# Nanobody changes against a HEAT repeat protein

The target is a HEAT repeat domain-containing protein from Thermotogota.

Target sequence: MSDEKRKKEELIERIVSEKGEEAFPKLLELLEDEDPEVKEIVSEVFYRLGDRAREFLFNEIQKRRERGFEKNDITNLYIIDILGDLGEKRMKNVLYELMEKYDSEEALLIIYEALAKIGEGEVFLPELEYLMFEDAYRKELCEQVAMVLANIPTERSLRILLKALKSKEFSEDQKEFFRRAVEMILYRKPELSKYVTDEERKELGL

Starting nanobody: EVQLVESGGGVVQPGGSLRLSCVASRIDFSRYRMAWYRQTPGNQRDWLATIFPSGVTIYADSVKGRFTVSRDNAKNTVYLQMNSLRPEDTALYYCRDGKNGYWGQGTLVTVSS

Structure prediction before any mutation:
């Protein structure tokens, strides 16, 4: 671990142990900071504080919902990403409503990923397949789609990724993302390996 | 400019059914998600249902199981089939395109005994 990573880890641990819930209002405020490193530290602190952070952030997103979600609000995307990692299943309908507040497919994919993390992603597999292969979208979105599929460990997710790996429409750099997504699925649910043949493993570099 | 025209509203008894239509023009309809909303006096528009280009559908809890959204891309039309209607379903109903955020003028549904 580098000195920089060690110092970051020590800061996170100090905030968690010394501040706990007292840090929540300030941490929420810092999610709007322009520095991605700050946002990453904040997200990790919330994650380590577990159920307390989950309840705080769920109450916050509910307050934002009651006031009316702001269009294209980046902070809401960070909140739902953290809540997804914390397993907040009560936010399913909040996520459905939030979709109506974003213009870009990239933002929608963040919401699909949050749904996937709480076990509600399978219904979107036809939409993810559409985005993976549609000429208007695949070039820009295929890598992000693959990472969402990695959070939906099912036979159908594998078949979408295998189809993408067999296609001539994708670059080798893009295919590395697809291979990584397959590996993540099989790590989470090894029994799904039966849906990938030995020939496919050899030919597709799995 | 995109135009969305809702129709099919009317007066119906509790327990009855209605089918709303929304015809879109000047939009690449087949590539856009389409949504239905409703509005009661003095309140914000409430989201009800969304249908995606892929055919995926999602619903607000208040209407799930009673309302069905569908689309006919050849006719540039999205539908809302409303069954088991209740007095609280009385509202002005709107469709909305998910890419550009355009709204129709709305169609009134009144559920009364």
């Amino acid at each position: 671990m580098s000195d920089e990573k060690r110092k970051k880890e020590e800061l996170i641990e100090r905030i968690v142990s010394e501040k706990g819930e007292e840090a929540f209002p300030k941490l929420l405020e810092l999610l709007e900071d322009e520095d991605p490193e700050v946002k990453e530290i904040v997200s990790e602190v919330f994650y380590r504080l577990g159920d307390r952070a989950r309840e705080f952030l769920f109450n916050e997103i509910q307050k934002r919902r009651e006031r009316g979600f702001e269009k294209n609000d980046i902070t809401n995307l960070y909140i739902i990403d953290i809540l997804g990692d914390l397993g907040e299943k009560r936010m399913k309908n909040v996520l459905y409503e939030l979709m109506e507040k974003y213009d870009s497919e990239e933002a929608l994919l963040i919401i699909y990923e949050a749904l996937a993390k709480i076990g509600e992603g399978e219904v979107f597999l036809p939409e993810l397949e559409y985005l993976m292969f549609e000429d208007a979208y695949r070039k820009e979105l295929c890598e992000q789609v693959a990472m969402v599929l990695a959070n939906i460990p099912t036979e159908r997710s594998l078949r979408i990724l295998l189809k993408a790996l067999k296609s001539k429409e994708f670059s080798e750099d893009q295919k590395e993302f697809f291979r990584r997504a397959v590996e993540m699925i099989l790590y989470r649910k090894p029994e799904l390996s039966k849906y990938v043949t030995d020939e496919e493993r050899k030919e597709l570099g799995l | 400019e995109v135009q969305l025209v809702e129709s099919g509203g009317g007066v119906v008894q509790p327990g009855g059914s209605l089918r709303l239509s929304c015809v879109a023009s000047r939009i690449d309809f087949s590539r856009y998600r389409m949504a239905w909303y409703r509005q009661t006096p003095g309140n914000q528009r409430d989201w009800l249902a969304t249908i995606f280009p892929s055919g995926v559908t999602i619903y607000a809890d208040s209407v799930k199981g009673r309302f069905t959204v569908s689309r006919d891309n050849a006719k540039n039309t999205v539908y809302l089939q409303m069954n088991s209607l209740r007095p609280e379903d009385t509202a002005l109903y709107y469709c909305r395109d998910g890419k550009n955020g355009y709204w129709g003028q709305g169609t009134l549904v009144t559920v009364s005994s």

Every structure and ranking below was computed, not measured; the rankings come from a model's score for each predicted interface.

## 1. Phe52 to Met with Pro53 to Phe

The first mutant carried two neighboring changes in CDR2, the binder's second variable loop (residues are numbered sequentially along each chain). In the starting design, binder Phe52 packed against Tyr112, Phe124 and Glu127 on the target's helices, while binder Pro53 rested on target Tyr130. The changes were Phe52 to Met, which swapped an aromatic ring for a flexible greasy chain, and Pro53 to Phe, which put a large ring where a compact residue had been.

The mutant ranked far lower than the starting design, which remained the running best. The model could not place the new side chains reliably, so there were no new contacts to read. The added bulk at position 53 may have been hard to fit against Tyr130, but the two changes were not separated.

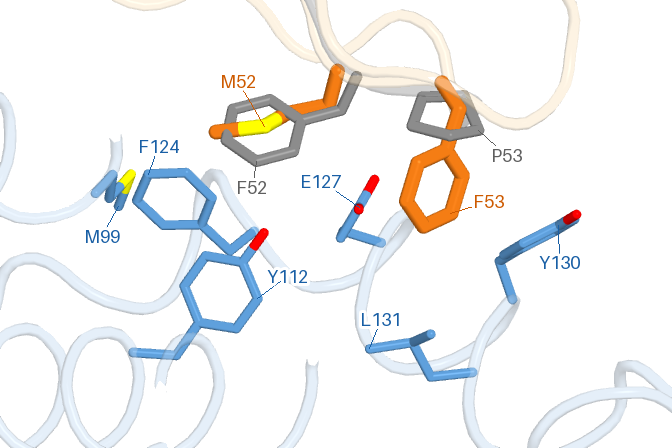
Phe52 to Met and Pro53 to Phe, with the old side chains in gray, the new ones in orange, and target residues including Tyr112, Phe124, Glu127 and Tyr130 in blue. Only one of the repeated predictions is pictured each time, with dashes for its possible hydrogen bonds; the discussion ignores those that don't recur across predictions.

## 2. Ile58 to Pro

Binder Ile58 lies near the end of CDR2, where its branched, greasy side chain packed against target Tyr96 and Phe124. This mutant had a single change, Ile58 to Pro.

By the score it was greatly inferior to the running best, which stayed in place. No dependable arrangement of the interface emerged. Proline is smaller than isoleucine and stiffens the chain, so it probably could not fill the same greasy space. With only one change made, the drop belongs to this substitution.

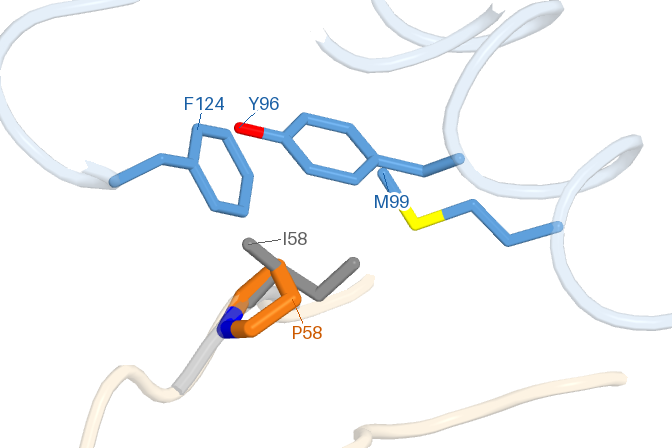
Ile58 to Pro, shown with target residues Tyr96, Met99 and Phe124.

## 3. Phe52 to Tyr with Ser54 to Val

Here Phe52 to Tyr kept the aromatic ring and added a hydroxyl group. Its partner, Ser54 to Val, replaced a small polar residue with a greasy one. Binder Phe52 still packed on target Tyr112, Phe124 and Glu127. Binder Ser54 packed on Pro126 and Glu127, and hydrogen-bonded to Glu127 through both its backbone and its side chain.

The mutant was expected to be a much weaker binder than the starting design, still the running best. Once more the model gave no trustworthy position for either new residue. One possible reason is that tyrosine's extra size and polarity sat poorly beside Phe124, though the valine may have contributed as much or more.

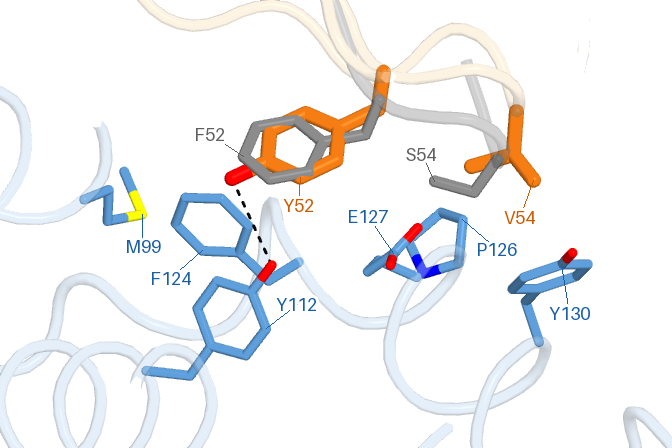
Phe52 to Tyr and Ser54 to Val, shown with target residues including Tyr112, Phe124, Pro126, Glu127 and Tyr130.

## 4. Arg33 to Met with Phe52 to His

Binder Arg33, in CDR1, reached the target with a long charged side chain. That side chain hydrogen-bonded to the backbone of Met99 and Tyr102 and packed on Leu108. The mutant combined Arg33 to Met with Phe52 to His, the latter placing a smaller, more polar ring against Tyr112, Phe124 and Glu127.

It was predicted to bind far more weakly, and the running best did not change. Neither new side chain settled into a believable position. Methionine is long enough to lie along a greasy surface but cannot make arginine's hydrogen bonds, which may explain part of the loss. The histidine's share is unknown.

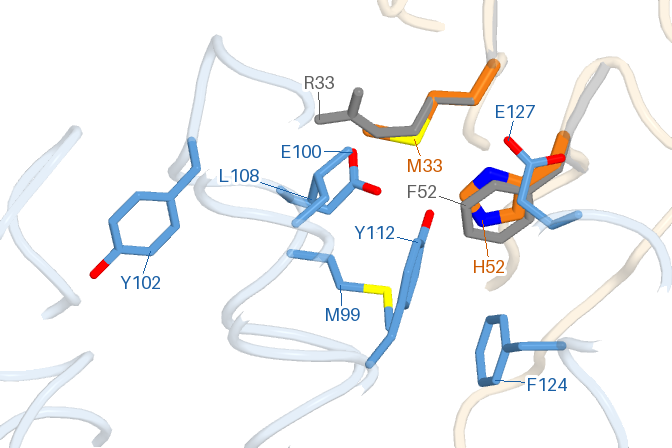
Arg33 to Met and Phe52 to His, laid onto the earlier design's pose, with target residues including Met99, Tyr102, Leu108, Phe124 and Glu127.

## 5. Ser30 to Arg with Phe52 to Leu

Binder Ser30, in CDR1, had no lasting contact with the target. Ser30 to Arg gave it a long, positively charged side chain. The second change, Phe52 to Leu, replaced the ring packed on Tyr112, Phe124 and Glu127 with a smaller greasy side chain.

This mutant ranked higher than the starting design and became the running best, with both changes carried forward. Leu52 packed on Met99, Phe124 and Glu127, giving up Tyr112, and the neighboring binder Ile58 also gained contact with Met99. Arg30 made only slight contact with Tyr130. Leucine's compact, greasy shape seems to suit this patch, but the pair was tested together and the credit cannot be divided.

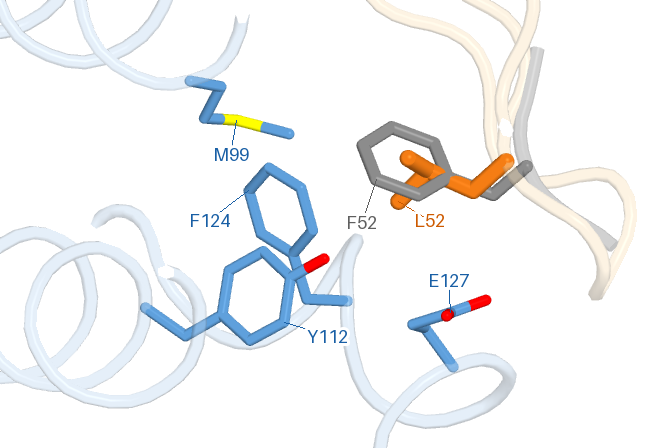
Phe52 to Leu, shown with target residues Met99, Tyr112, Phe124 and Glu127.

## 6. Tyr32 to Ser

Binder Tyr32 sits in CDR1 between two arginines, yet its large aromatic side chain had no steady contact with the target. The change was Tyr32 to Ser, leaving a small polar residue.

The mutant was predicted to bind more tightly and replaced the running best, so Ser32 was carried forward. Ser32 did not touch the target steadily either. The contacts at this position therefore do not explain the gain, which can be assigned to the change but not to a particular interaction.

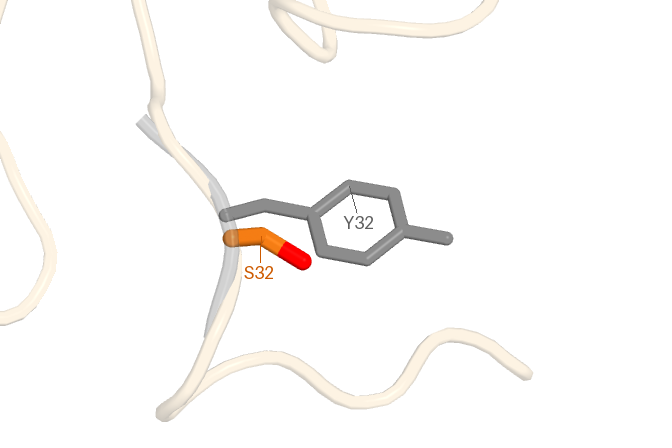
Tyr32 to Ser, with no target residue close enough to be drawn.

## 7. Ser54 to Ala with Ile58 to Val

In the running best, binder Ser54 packed on Pro126 and Glu127. Its backbone hydrogen-bonded to Glu127, and its side chain hydrogen-bonded to both the backbone and the side chain of that residue. Binder Ile58 packed on Tyr96, Met99 and Phe124. Ser54 to Ala removed the hydroxyl group, and Ile58 to Val trimmed a greasy side chain slightly.

The score put this mutant level with the running best, which was kept. Ala54 retained the backbone hydrogen bond and the packing, and also met Tyr130. Val58 kept all three of isoleucine's contacts. Elsewhere, Leu52 regained Tyr112 while Arg33 lost its hydrogen bond to the backbone of Met99. Both new residues are small and uncharged, which probably let the surface stay largely intact.

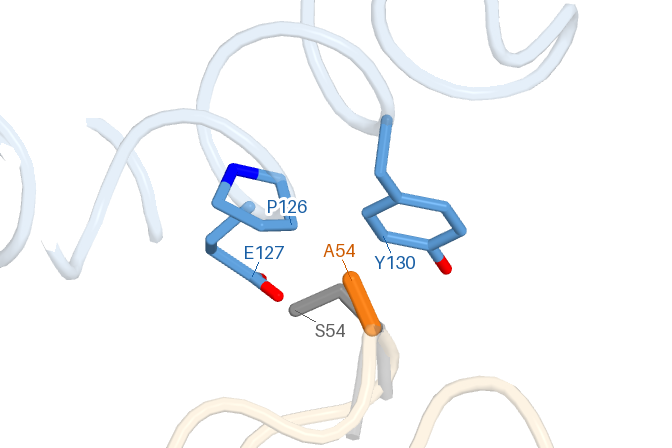
Ser54 to Ala, shown with target residues Pro126, Glu127 and Tyr130.

## 8. Leu52 to Lys with Ile58 to Leu

Binder Leu52 packed on Met99, Phe124 and Glu127, next to Ile58 on Tyr96, Met99 and Phe124. Leu52 to Lys brought a long, positively charged side chain into this greasy area. Ile58 to Leu kept the greasy character but changed its shape.

The mutant ranked far below the running best, which held its place. The predicted interface was too uncertain to supply contacts for either residue. Lysine's charge is likely to be costly beside Met99 and Phe124, even with acidic Glu127 nearby. Because the changes came together, Leu58 cannot be cleared or blamed.

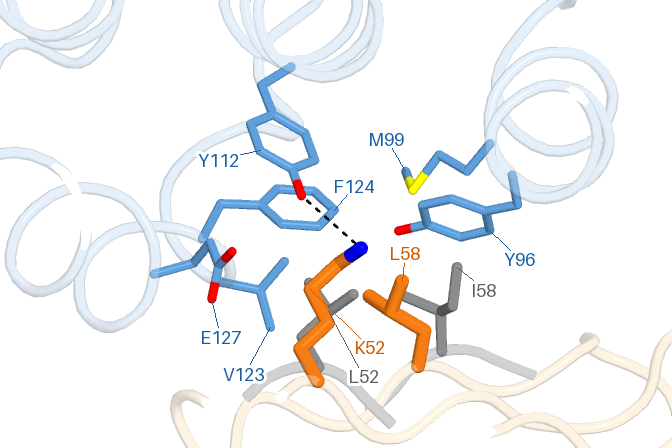
Leu52 to Lys and Ile58 to Leu, shown with target residues including Tyr96, Met99, Phe124 and Glu127.

## 9. Arg33 to Ser

Binder Arg33 still hydrogen-bonded through its side chain to the backbone of Met99 and Tyr102 and packed on Leu108. Arg33 to Ser, made alone, kept some polarity but removed most of the length and the positive charge.

This mutant was judged inferior by the score, and the running best stood. Ser33 had no lasting contact with the target. The simplest inference is that serine was too short to replace arginine's reach, so both the hydrogen bonds and the packing disappeared.

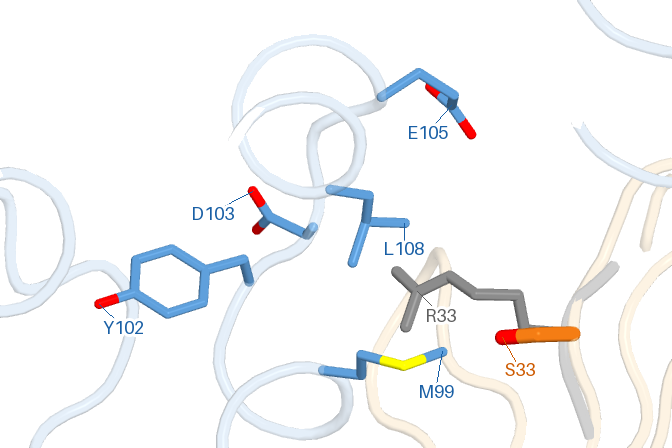
Arg33 to Ser, shown with target residues including Met99, Tyr102, Glu105 and Leu108.

## 10. Arg33 to Val with Tyr59 to Leu

This mutant paired Arg33 to Val, a short greasy replacement for the arginine that contacted Met99, Tyr102 and Leu108, with Tyr59 to Leu. Binder Tyr59, at the edge of CDR2, only grazed target Tyr96.

It was expected to be a much weaker binder, so the running best was retained. No firm placement was found for either side chain. Valine's side chain cannot form hydrogen bonds, which offers a likely reason for some of the loss, although Leu59 was present too.

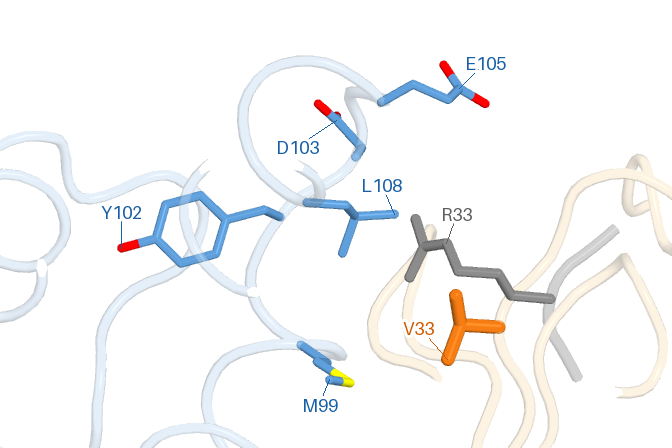
Arg33 to Val, shown with target residues including Met99, Tyr102, Glu105 and Leu108.

## 11. Ala35 to Glu with Pro53 to Ala

Binder Ala35, in CDR1, lightly touched target Glu100, and Pro53 packed on Tyr130. Ala35 to Glu introduced a negative charge, while Pro53 to Ala left a smaller, more flexible residue.

The mutant fell far below the running best, which was unchanged. Glu35 made no steady contact, whereas Ala53 still packed on Tyr130. Arg33 formed a salt bridge with Glu105 but lost its hydrogen bond to the Met99 backbone. Thr50 lost its hydrogen bond to Glu100, and Leu52 left Met99. The backbone of Arg31 gained a hydrogen bond to Tyr137, and Ser54 gained packing on Tyr130. Placing an acidic residue near Glu100 may have caused repulsion, but the test does not isolate it.

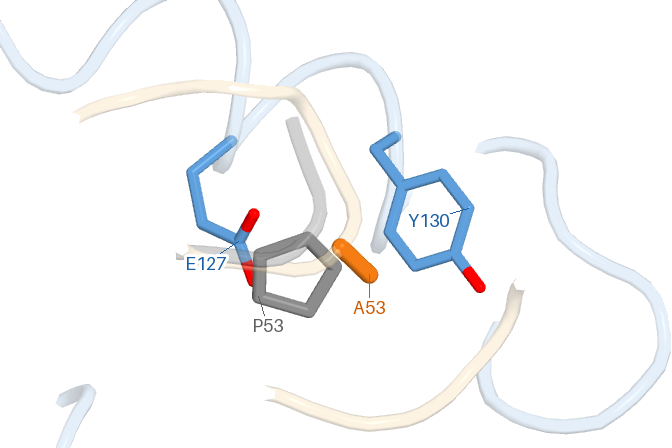
Pro53 to Ala, shown with target residues Glu127 and Tyr130.

## 12. Arg31 to Thr with Ile58 to Val

In the running best, binder Arg31 formed a salt bridge with Glu134 and packed on Ala136, both in target loops. Arg31 to Thr exchanged it for a short, uncharged residue. Ile58 to Val again trimmed the side chain facing Tyr96, Met99 and Phe124.

There was no meaningful difference in predicted binding, and the running best was kept. Thr31 made only slight contact with Tyr130, Glu134 and Tyr137. Val58 kept Tyr96 and Phe124 but not Met99. Arg30, which also paired with Glu134 in the running best, may have covered for the lost charge.

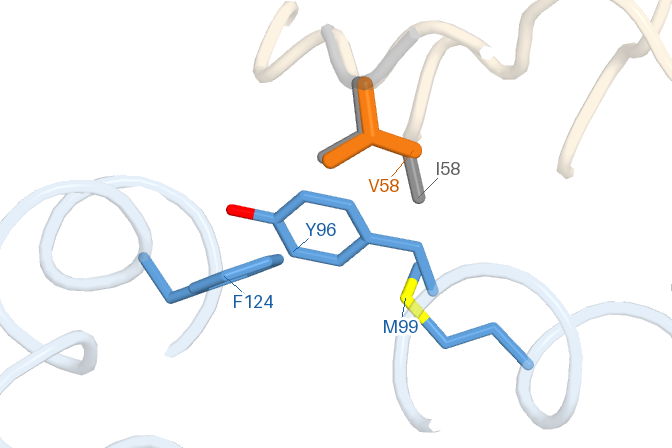
Ile58 to Val, shown with target residues Tyr96, Met99 and Phe124.

## 13. Ser32 to His with Ile58 to Val

Binder Ser32 had no steady target contact. Ser32 to His made it larger and aromatic, and Ile58 to Val was made alongside it, at the greasy contact with Tyr96, Met99 and Phe124.

The mutant scored about the same, leaving the running best as it was. His32 did not engage the target, Val58 held Tyr96 and Phe124 without Met99, and Arg31 lost its packing on Ala136. Valine is close to isoleucine in size and character, which probably kept the effect small.

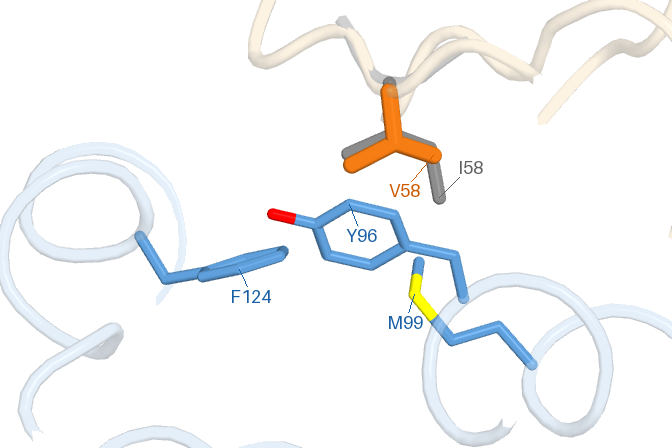
Ile58 to Val in the mutant that also carried Ser32 to His, shown with target residues Tyr96, Met99 and Phe124.

## 14. Val56 to Lys

Binder Val56, in CDR2, packed its small greasy side chain on target Phe124 and Pro126. Val56 to Lys, the only change, substituted a longer, positively charged one.

The mutant was predicted to bind far more weakly than the running best, which remained. The model no longer offered a reliable interface. A charged side chain is a poor match for Phe124 and Pro126, and that mismatch is the likely cause. Here the loss can be assigned to the one substitution.

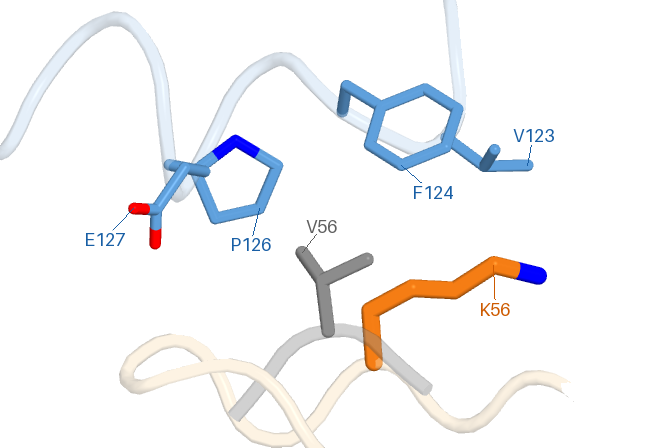
Val56 to Lys, shown with target residues Val123, Phe124, Pro126 and Glu127.

## 15. Leu52 to Tyr with Ile58 to Met

Leu52 to Tyr returned an aromatic, partly polar residue to the site facing Met99, Phe124 and Glu127. Ile58 to Met replaced a branched side chain with a longer, flexible one at the contact with Tyr96, Met99 and Phe124.

By the score this mutant was far inferior, and the running best stayed. Tyr52 still packed on Phe124 and Glu127, and Met58 on Tyr96 and Phe124, but both lost Met99. Hydrogen bonds also vanished from Arg33 to the Met99 backbone, from Tyr37 to Glu100, and from the Ser54 side chain to the Glu127 backbone. Tyrosine's greater size may have disturbed the close fit, though Met58 could share the blame.

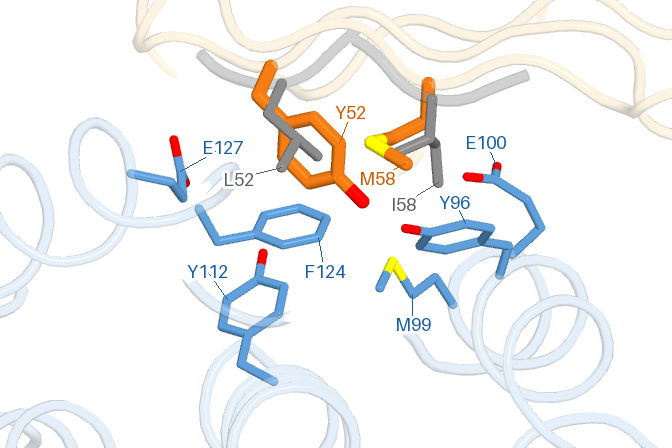
Leu52 to Tyr and Ile58 to Met, shown with target residues including Tyr96, Met99, Glu100, Phe124 and Glu127.

## 16. Arg31 to Gly with Val56 to Thr

Arg31 to Gly removed the whole side chain that met Glu134 and Ala136. Val56 to Thr kept a similar size but added a hydroxyl group where valine had packed on Phe124 and Pro126.

The mutant ranked lower, and the running best was retained. Gly31 made only faint contact with Tyr130 and Tyr137, and Arg30 lost its salt bridge with Glu134 as well. Thr56 hydrogen-bonded through its side chain to the backbone of Val123 and packed on Val123 and Phe124, but no longer on Pro126. Losing both positive partners of Glu134 is a plausible reason, but the threonine's effect cannot be separated.

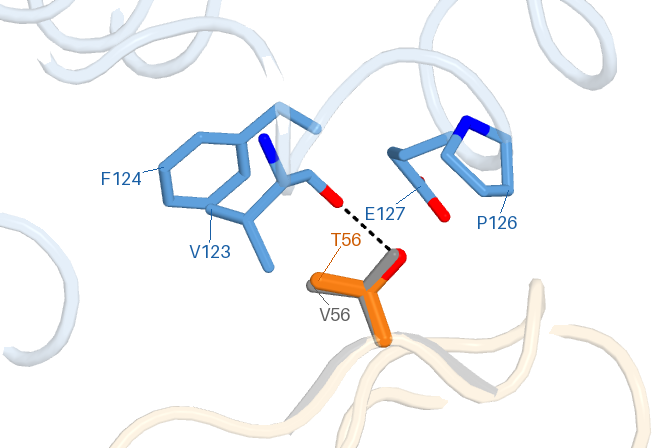
Val56 to Thr, shown with target residues Val123, Phe124, Pro126 and Glu127.

## 17. Tyr59 to Gly

Binder Tyr59 touched target Tyr96 only lightly. Tyr59 to Gly, tested alone, took away its entire side chain.

Predicted binding was essentially unchanged, and the running best was kept. Gly59 had the same light contact with Tyr96. The tyrosine side chain apparently contributed little here, despite its size.

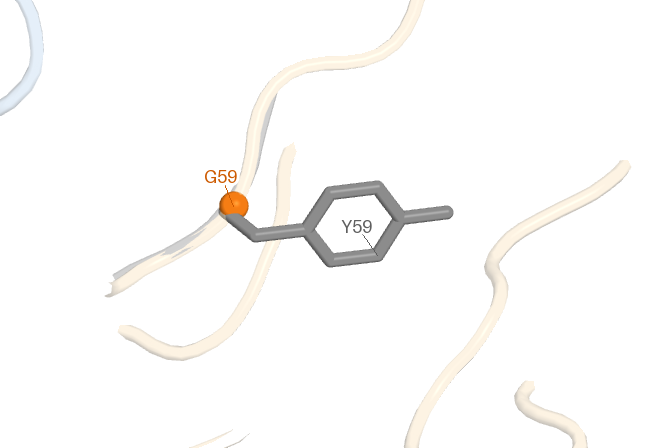
Tyr59 to Gly, with no target residue close enough to be drawn.

## The best design and what this target wants

The overall best was the mutant from trial 6, which carried Ser30 to Arg, Phe52 to Leu and Tyr32 to Ser. It ranked far higher than the starting design.

Final nanobody: EVQLVESGGGVVQPGGSLRLSCVASRIDFRRSRMAWYRQTPGNQRDWLATILPSGVTIYADSVKGRFTVSRDNAKNTVYLQMNSLRPEDTALYYCRDGKNGYWGQGTLVTVSS

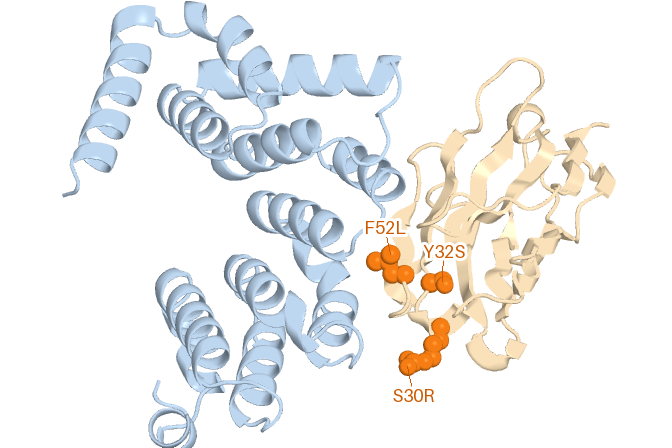
The whole final complex, with the target in pale blue, the binder in pale orange, and the side chains that differ from the start as orange spheres.

The predictions favor a greasy CDR2 surface against the target's helices. At position 52, leucine was part of a higher-ranking pair, while methionine, tyrosine, histidine and lysine all appeared in pairs that ranked far lower. Position 58 wants a branched greasy residue: isoleucine served well, valine was tolerated in three pairs, and proline alone was heavily penalized. Position 56 favors small, greasy valine, and lysine there should be avoided. Threonine remains uncertain.

Position 33 favors arginine, whose side chain reaches the backbone of Met99 and Tyr102. Serine alone ranked lower, and the pairs containing methionine or valine fared worse still. At position 54, a small residue that keeps the backbone hydrogen bond to Glu127 appears sufficient, since alanine was tolerated. Proline at position 53 packs on Tyr130, but its replacements were never tested alone.

Around the edge, positive charge at positions 30 and 31 can pair with Glu134. Arginine at 31 was not essential when Arg30 kept that pairing. Positions 32 and 59 need no large side chain. Finally, the predictions advise against placing charge in the greasy patch around Phe124, and suggest caution about negative charge near Glu100.